# Reshaping a minibinder against an Anaerotignum metallopeptidase family protein

The target is a metallopeptidase family protein from an unclassified Anaerotignum, possibly just one domain of it.

Target sequence: MISMEEFEILADQVANEIPSVFYNGLNGGIRLKEEERLHPLSREKAPVYILGLYIKDEFLGCRIELYYGSFAKVCRNFVKERMIKEIRDVLRHEFQHHVEIMCGNIDLILEDEKELKKIEKRRRRNM

The site comprises a strand and neighboring loops and helices. The 63-residue binder pairs its first strand with that target strand, while its second strand, a loop and a helix reach the surroundings.

Starting binder: MKLTISASIAMIDEDGEIRRGTLRVKKYEEDGKEVIEAYGVKDFVDSEEELIEVAKELIEEVQ

Predicted complex (target, then binder):
């Protein structure tokens, strides 16, 4: 199981893979939390962990949060390479939500569609 | 008063298998009333009412 410090290193590496255009409007950045975060459904059944959150607040803006403790519980048996893949999948998923939300009007939707095609092409090459 | 949340979630079932899902929540004001909309993988909830209750709890935790 990786440490919080190693998780931070891996998450930073994955974040550097994300094209800069995806960060437009992400003023709160990517925040790494040490705690595990249980989903409210984690009552009397198998625990449900929140690995990542994308949050858009009217006043505070947009941010992504990742929870090391949740990754540690869910990915406890993963080797480092598998852990990196899990972090990548979660981050890319949250960035996809960010881009979808930022396409809130017709002009932004058209522009973002063009940029998403560029990002997908670059992402495939770098993967 | 407008808030949007997307959560990437994972569950470890009794067999040790990892099940993944997404929950999306929106909170906004319409005609002076608070509106909460929730969208997600319903496999994790038993009803729409439960989905809304979960959404309310998630909103409170995020603030």
């Amino acid at each position: 199981m990786i440490s919080m410090e190693e998780f931070e290193i891996l998450a930073d590496q994955v974040a550097n893979e994300i094209p800069s255009v995806f960060y437009n409007g992400l003023n709160g950045g990517i925040r790494l939390k040490e705690e595990e975060r249980l989903h409210p459904l984690s009552r009397e059944k198998a625990p449900v962990y929140i690995l990542g959150l994308y949050i858009k607040d009217e006043f505070l803006g947009c941010r992504i949060e990742l929870y090391y403790g949740s990754f540690a519980k869910v990915c406890r048996n993963f080797v480092k390479e598998r852990m990196i893949k899990e972090i990548r999948d979660v981050l890319r998923h949250e960035f996809q939500h960010h881009v979808e939300i930022m396409c809130g009007n017709i002009d932004l939707i058209l522009e973002d569609e063009k940029e998403l095609k560029k990002i997908e092409k670059r992402r495939r090459r770098n993967m | 008063m407008k808030l949007t949340i997307s959560a990437s979630i994972a569950m470890i079932d009794e067999d040790g298998e990892i099940r993944r899902g997404t929950l999306r929540v929106k909170k906004y004001e319409e005609d002076g009333k608070e509106v909460i909309e929730a969208y997600g993988v319903k496999d994790f909830v038993d009803s729409e009412e439960e989905l809304i209750e979960v959404a309310k709890e998630l909103i409170e935790e995020v603030q």

All structures and effects on binding here come from computer prediction, not laboratory measurement. Each round alters the working design, the best binder so far, and is compared with it.

## 1. Positions 1 and 11

What follows from changing methionine 1 to isoleucine and methionine 11 to leucine?

Result: The pair is predicted to be neutral and is not kept. At the binder's tip, Ile1 loses a backbone hydrogen bond to target Glu58. In the first strand, Leu11 maintains contact with target Val48 and adds Ala46.

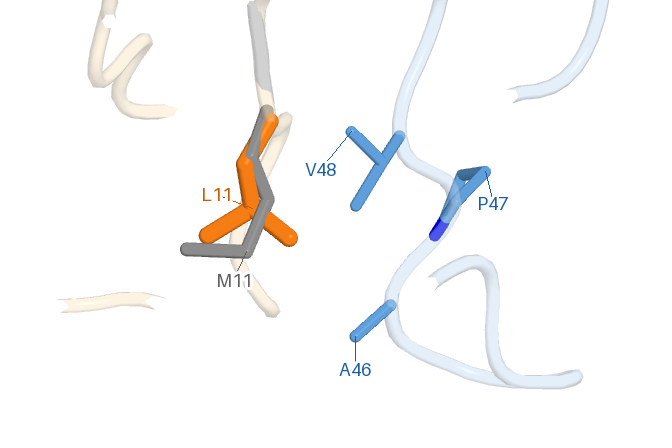
Methionine 11 to leucine near Ala46 and Val48, with the old side chain gray, the new one orange and target residues blue. Only one of the repeated predictions is pictured each time, with dashes for its possible hydrogen bonds; the text goes by what most predictions agree on, which may be fewer bonds.

## 2. Positions 3 and 12

How do leucine 3 to methionine and isoleucine 12 to leucine fare in the first strand?

Result: Predicted affinity holds steady, so the working design stays. Packing against target Asp57 and Val74, respectively, fades to glancing contact, suggesting that neither interaction is essential.

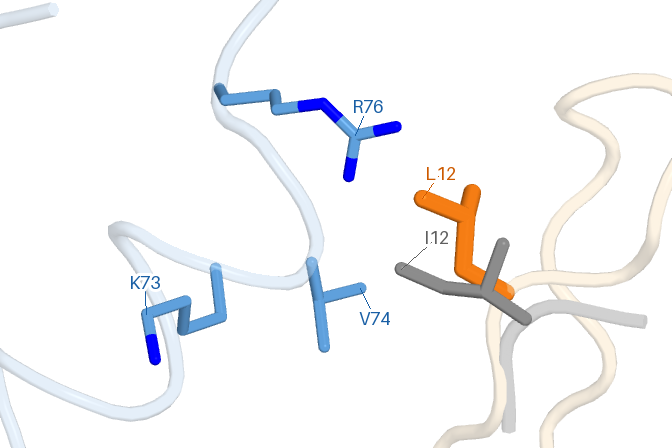
Isoleucine 12 to leucine near target Lys73, Val74 and Arg76.

## 3. Positions 8 and 58

What about serine 8 to methionine in the first strand, with leucine 58 to tyrosine in the helix?

Result: The design ranks worse. Met8 reaches target Val90 and His93 but lacks the hydroxyl that hydrogen-bonds to Glu94. Tyr58 turns a faint contact into packing against target His39, Pro40, Ile50 and Leu53. The lost polar bond or the added bulk could be responsible.

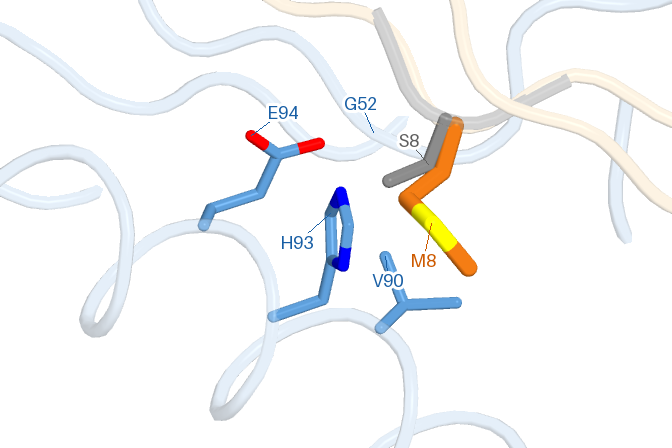
Serine 8 to methionine near target Val90, His93 and Glu94.

## 4. Position 20

What does arginine 20 to glutamate do in the second strand?

Result: It is predicted to be neutral and is set aside. A salt bridge with target Glu86 becomes a close pairing of negative charges. New contacts elsewhere, including a backbone bond from binder Ile12 to target Pro47, may compensate.

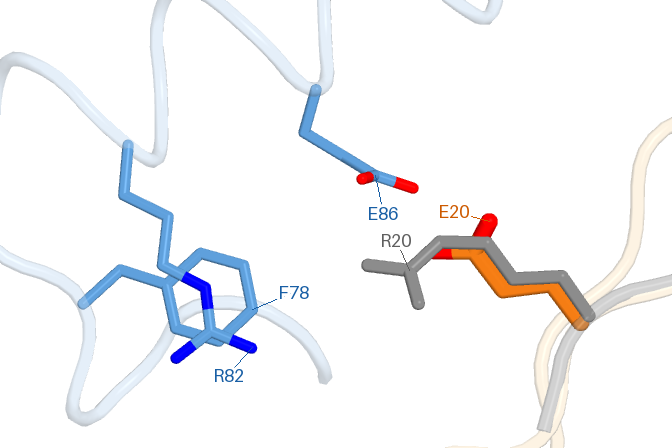
Arginine 20 to glutamate near target Arg82 and Glu86.

## 5. Positions 4 and 10

How does the first strand respond to threonine 4 to arginine and alanine 10 to tryptophan?

Result: Predicted affinity falls. Arg4 preserves the contacts with target Lys56 and Ile101, while Trp10 extends beyond Leu51 and Val74 to Glu86 and Val90. Binder Ile9 loses target Ile50, so the large ring may disturb the strand's fit.

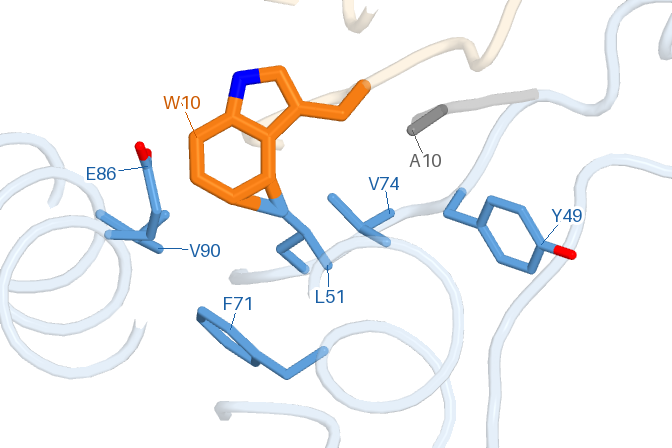
Alanine 10 to tryptophan near target Leu51, Val74, Glu86 and Val90.

## 6. Positions 3 and 10

What comes of leucine 3 to glutamine with alanine 10 to asparagine?

Result: The combination is computed to be strongly unfavorable. Gln3 only brushes target Asp57, and binder Ile9 again loses target Ile50. Asn10 retains alanine's contacts, but placing a polar amide against nonpolar target Leu51 and Val74 is plausibly costly.

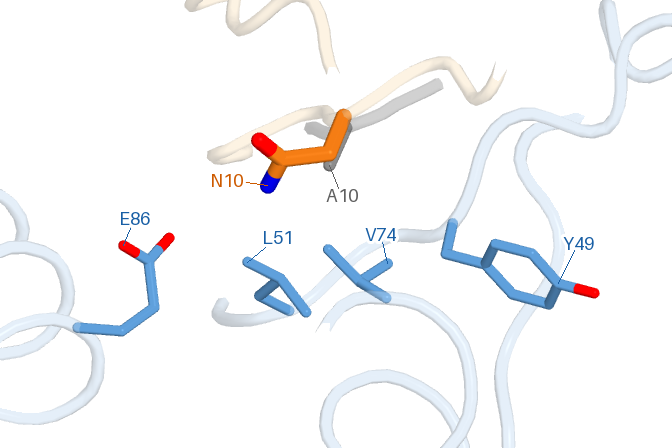
Alanine 10 to asparagine near target Leu51 and Val74, with the old binder overlaid on the new pose.

## 7. Positions 6 and 10

What happens with serine 6 to proline and alanine 10 to glycine?

Result: The design ranks far worse, and no reliable bound arrangement emerges. The original residues form backbone bonds with target Tyr54 and Tyr49. Proline lacks a backbone hydrogen donor and glycine adds flexibility, so either could undermine strand pairing.

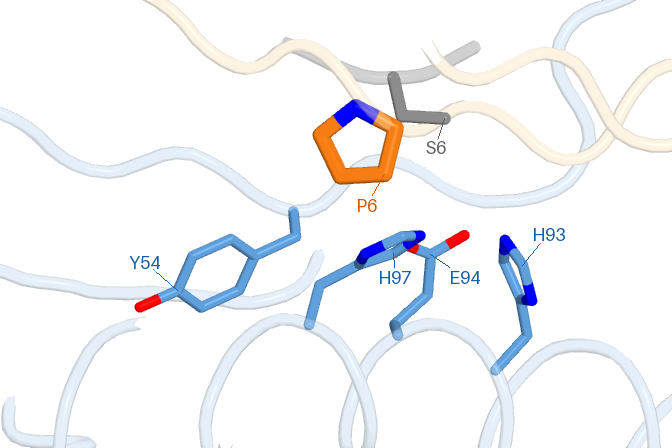
Serine 6 to proline near target Tyr54, His93 and His97.

## 8. Positions 3 and 24

How do leucine 3 to serine and arginine 24 to glutamine compare?

Result: Together they are predicted to be deleterious. Ser3 gives up packing against target Asp57. In the second strand, uncharged Gln24 loses the salt bridge to target Glu100 and scarcely reaches His97. Either loss may contribute.

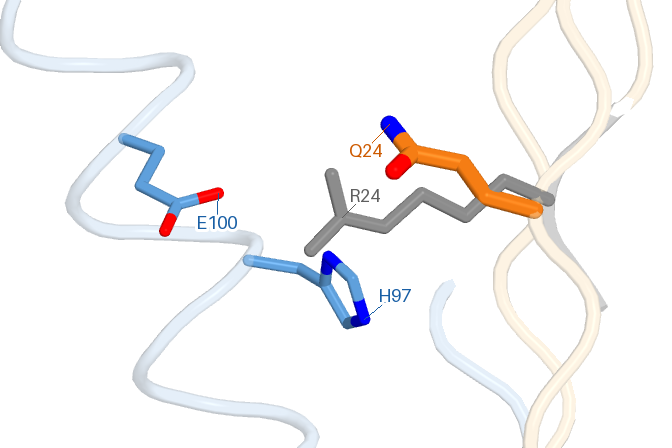
Arginine 24 to glutamine near target His97 and Glu100.

## 9. Positions 5 and 62

What about isoleucine 5 to valine in the first strand and valine 62 to arginine in the helix?

Result: Predicted affinity falls. Val5 gains contact with target Ile55, which position 62 still touches. Arg62 forms a salt bridge with target Glu65 but approaches positive Arg37 and Arg63. Repulsion may explain why the binder shifts and its Ser6 loses a hydrogen bond to target His97.

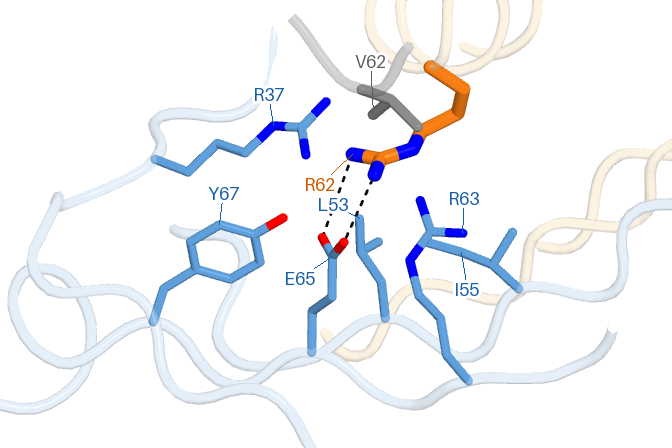
Valine 62 to arginine near target Arg37, Arg63 and Glu65.

## 10. Position 5

What does isoleucine 5 to leucine do alone?

Result: The ranking is about the same, and isoleucine stays. Leu5 exchanges faint contacts with target Leu53 and Tyr54 for packing against Ile55, suggesting that either hydrophobic shape fits.

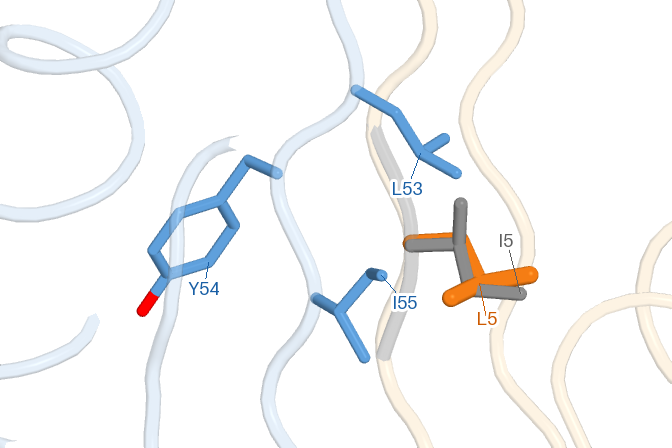
Isoleucine 5 to leucine near target Leu53, Tyr54 and Ile55.

## 11. Positions 7 and 9

How do alanine 7 to histidine and isoleucine 9 to methionine affect the first strand?

Result: The pair is computed to be unfavorable. His7 presses against target Ile50 and Leu53, where alanine made little contact. Met9 holds target His39 and Val48 but loses Ile50. The ring may suit this nonpolar patch less than branched Ile9 does.

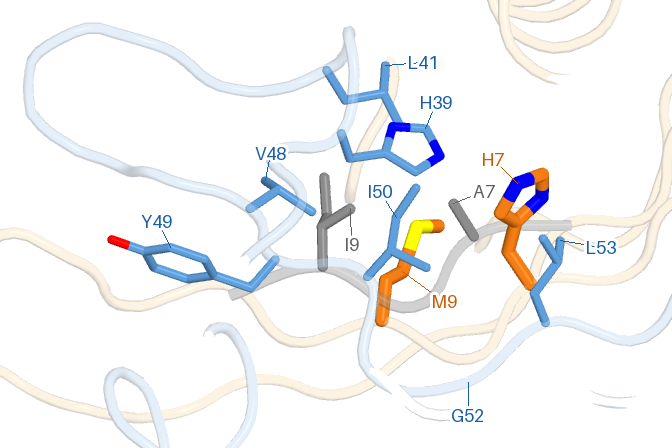
Alanine 7 to histidine and isoleucine 9 to methionine near target Val48, Ile50 and Leu53.

## 12. Positions 10 and 62

What follows from alanine 10 to serine with valine 62 to threonine?

Result: The design ranks worse. Both positions keep their contacts, and Thr62 adds a hydrogen bond to target Arg37. The contacts alone do not explain the decline, though hydroxyls beside nonpolar target Leu51, Val74 and Ile55 may be costly.

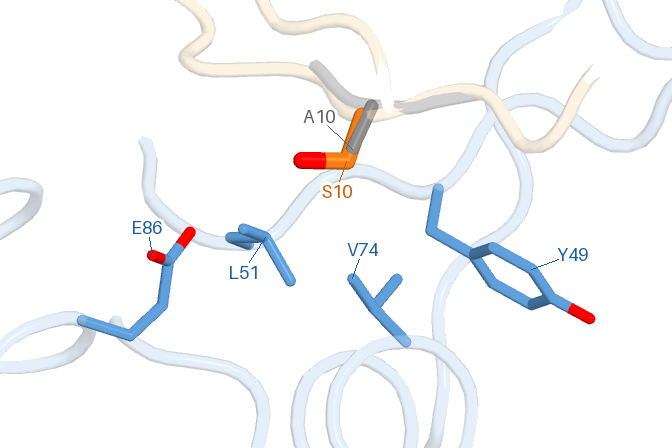
Alanine 10 to serine near target Leu51 and Val74, with the old binder overlaid on the new pose.

## 13. Positions 4 and 54

What about threonine 4 to isoleucine in the first strand and valine 54 to isoleucine in the helix?

Result: Predicted affinity rises, and both enter the working design. Ile4 keeps its backbone bond to target Lys56 and contact with Ile101, and now packs against Lys56 too. Ile54 retains target Leu41 but loses Pro40. Added nonpolar surface may help, though neither replacement is tested alone.

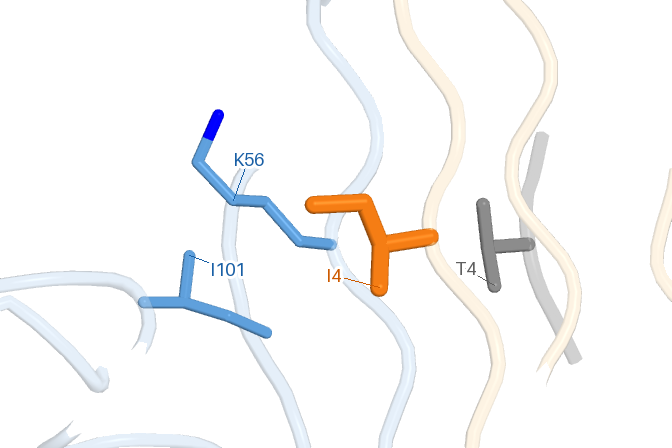
Threonine 4 to isoleucine near target Lys56 and Ile101.

## 14. Positions 6 and 41

How does serine 6 to aspartate fare with valine 41 to aspartate in a binder loop?

Result: The pair is predicted to be beneficial and is carried forward. As the binder shifts, position 6 moves its hydrogen bond from target His97 to His93 and packs against both. This may outweigh the nearby negative charge of target Glu94. Position 41 has no stable target contact before or after, but could act indirectly.

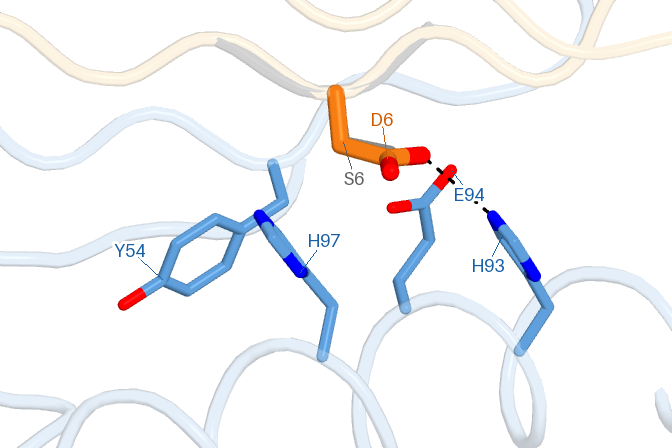
Serine 6 to aspartate near target His93, Glu94 and His97.

## 15. Positions 3 and 20

What comes of leucine 3 to lysine with arginine 20 to methionine?

Result: Predicted affinity falls, and the binder shifts. Lys3 gains a salt bridge with target Asp57, while Met20 trades its bridge to target Glu86 for contact with Leu51. Losing that bridge is tolerated in round 4, so the cause remains unclear.

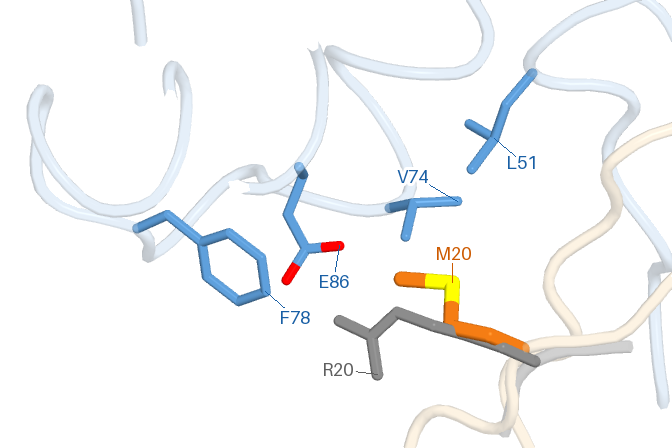
Arginine 20 to methionine near target Leu51 and Glu86.

## 16. Position 23

What does leucine 23 to phenylalanine do in the second strand?

Result: It is computed to be favorable and joins the working design. Leucine merely grazes target His39, whereas the broad ring packs against His39 and Leu41, probably filling the space better. The binder shifts, and its Glu61 gains a backbone hydrogen bond with target Arg37.

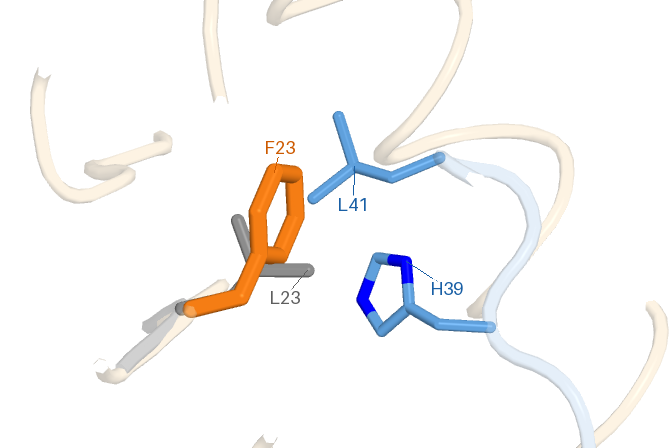
Leucine 23 to phenylalanine near target His39 and Leu41.

## 17. Position 57

How does glutamate 57 to lysine affect the helix?

Result: It is predicted to be neutral and is not adopted. Both side chains rest against target Pro40, a contact that seems indifferent to charge.

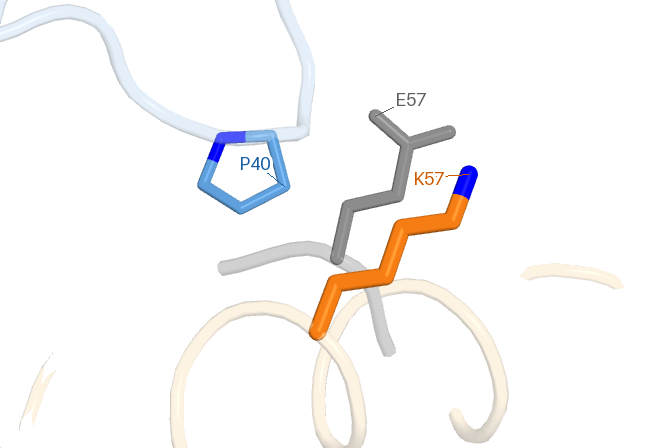
Glutamate 57 to lysine near target Pro40.

## 18. Position 23

What happens with phenylalanine 23 to arginine?

Result: The design ranks worse, so phenylalanine stays. Arg23 still touches target His39 and Leu41, but binder Glu61 loses its backbone bond with target Arg37. A flexible, charged chain probably suits this spot less than an aromatic ring.

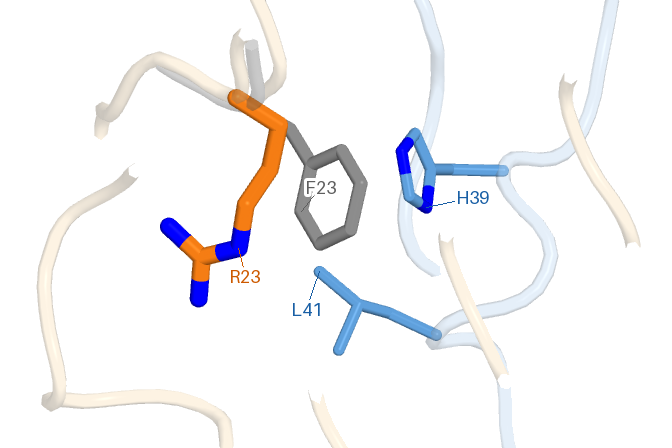
Phenylalanine 23 to arginine near target His39 and Leu41.

## What does this target want from a binder?

The best design comes from round 16 and carries Ile4, Asp6, Phe23, Asp41 and Ile54. It ranks far better than the start, with a confidently predicted interface.

Final binder: MKLIIDASIAMIDEDGEIRRGTFRVKKYEEDGKEVIEAYGDKDFVDSEEELIEIAKELIEEVQ

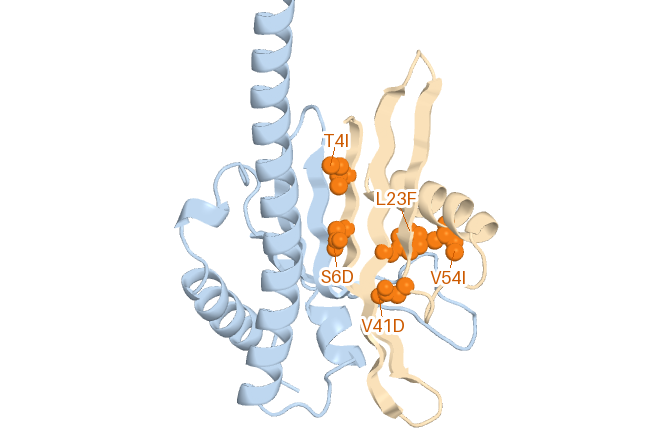
The final complex, with the target pale blue, the binder pale orange and side chains that differ from the start as orange spheres.

The predictions favor an unbroken first strand, with binder positions 2, 4, 6, 8 and 10 pairing along the target backbone from Glu58 to Tyr49. Preferred polar groups are Asp6 beside target His93 and His97, and Ser8 beside Glu94. Preferred nonpolar groups are Ile4 at target Lys56 and Ile101, Ile9 at Val48 and Ile50, and small Ala10 at Leu51 and Val74. Binder Phe23 and Ile54 cover the target loop around Leu41, and Val62 meets target Ile55.

Only the preference for phenylalanine at 23, over leucine and arginine, is isolated by single replacements. Paired rounds argue more tentatively against proline at 6, bulk at 7 and 8, large, polar or glycine residues at 10, and positive charge at 62. Extra contacts alone do not ensure higher predicted affinity.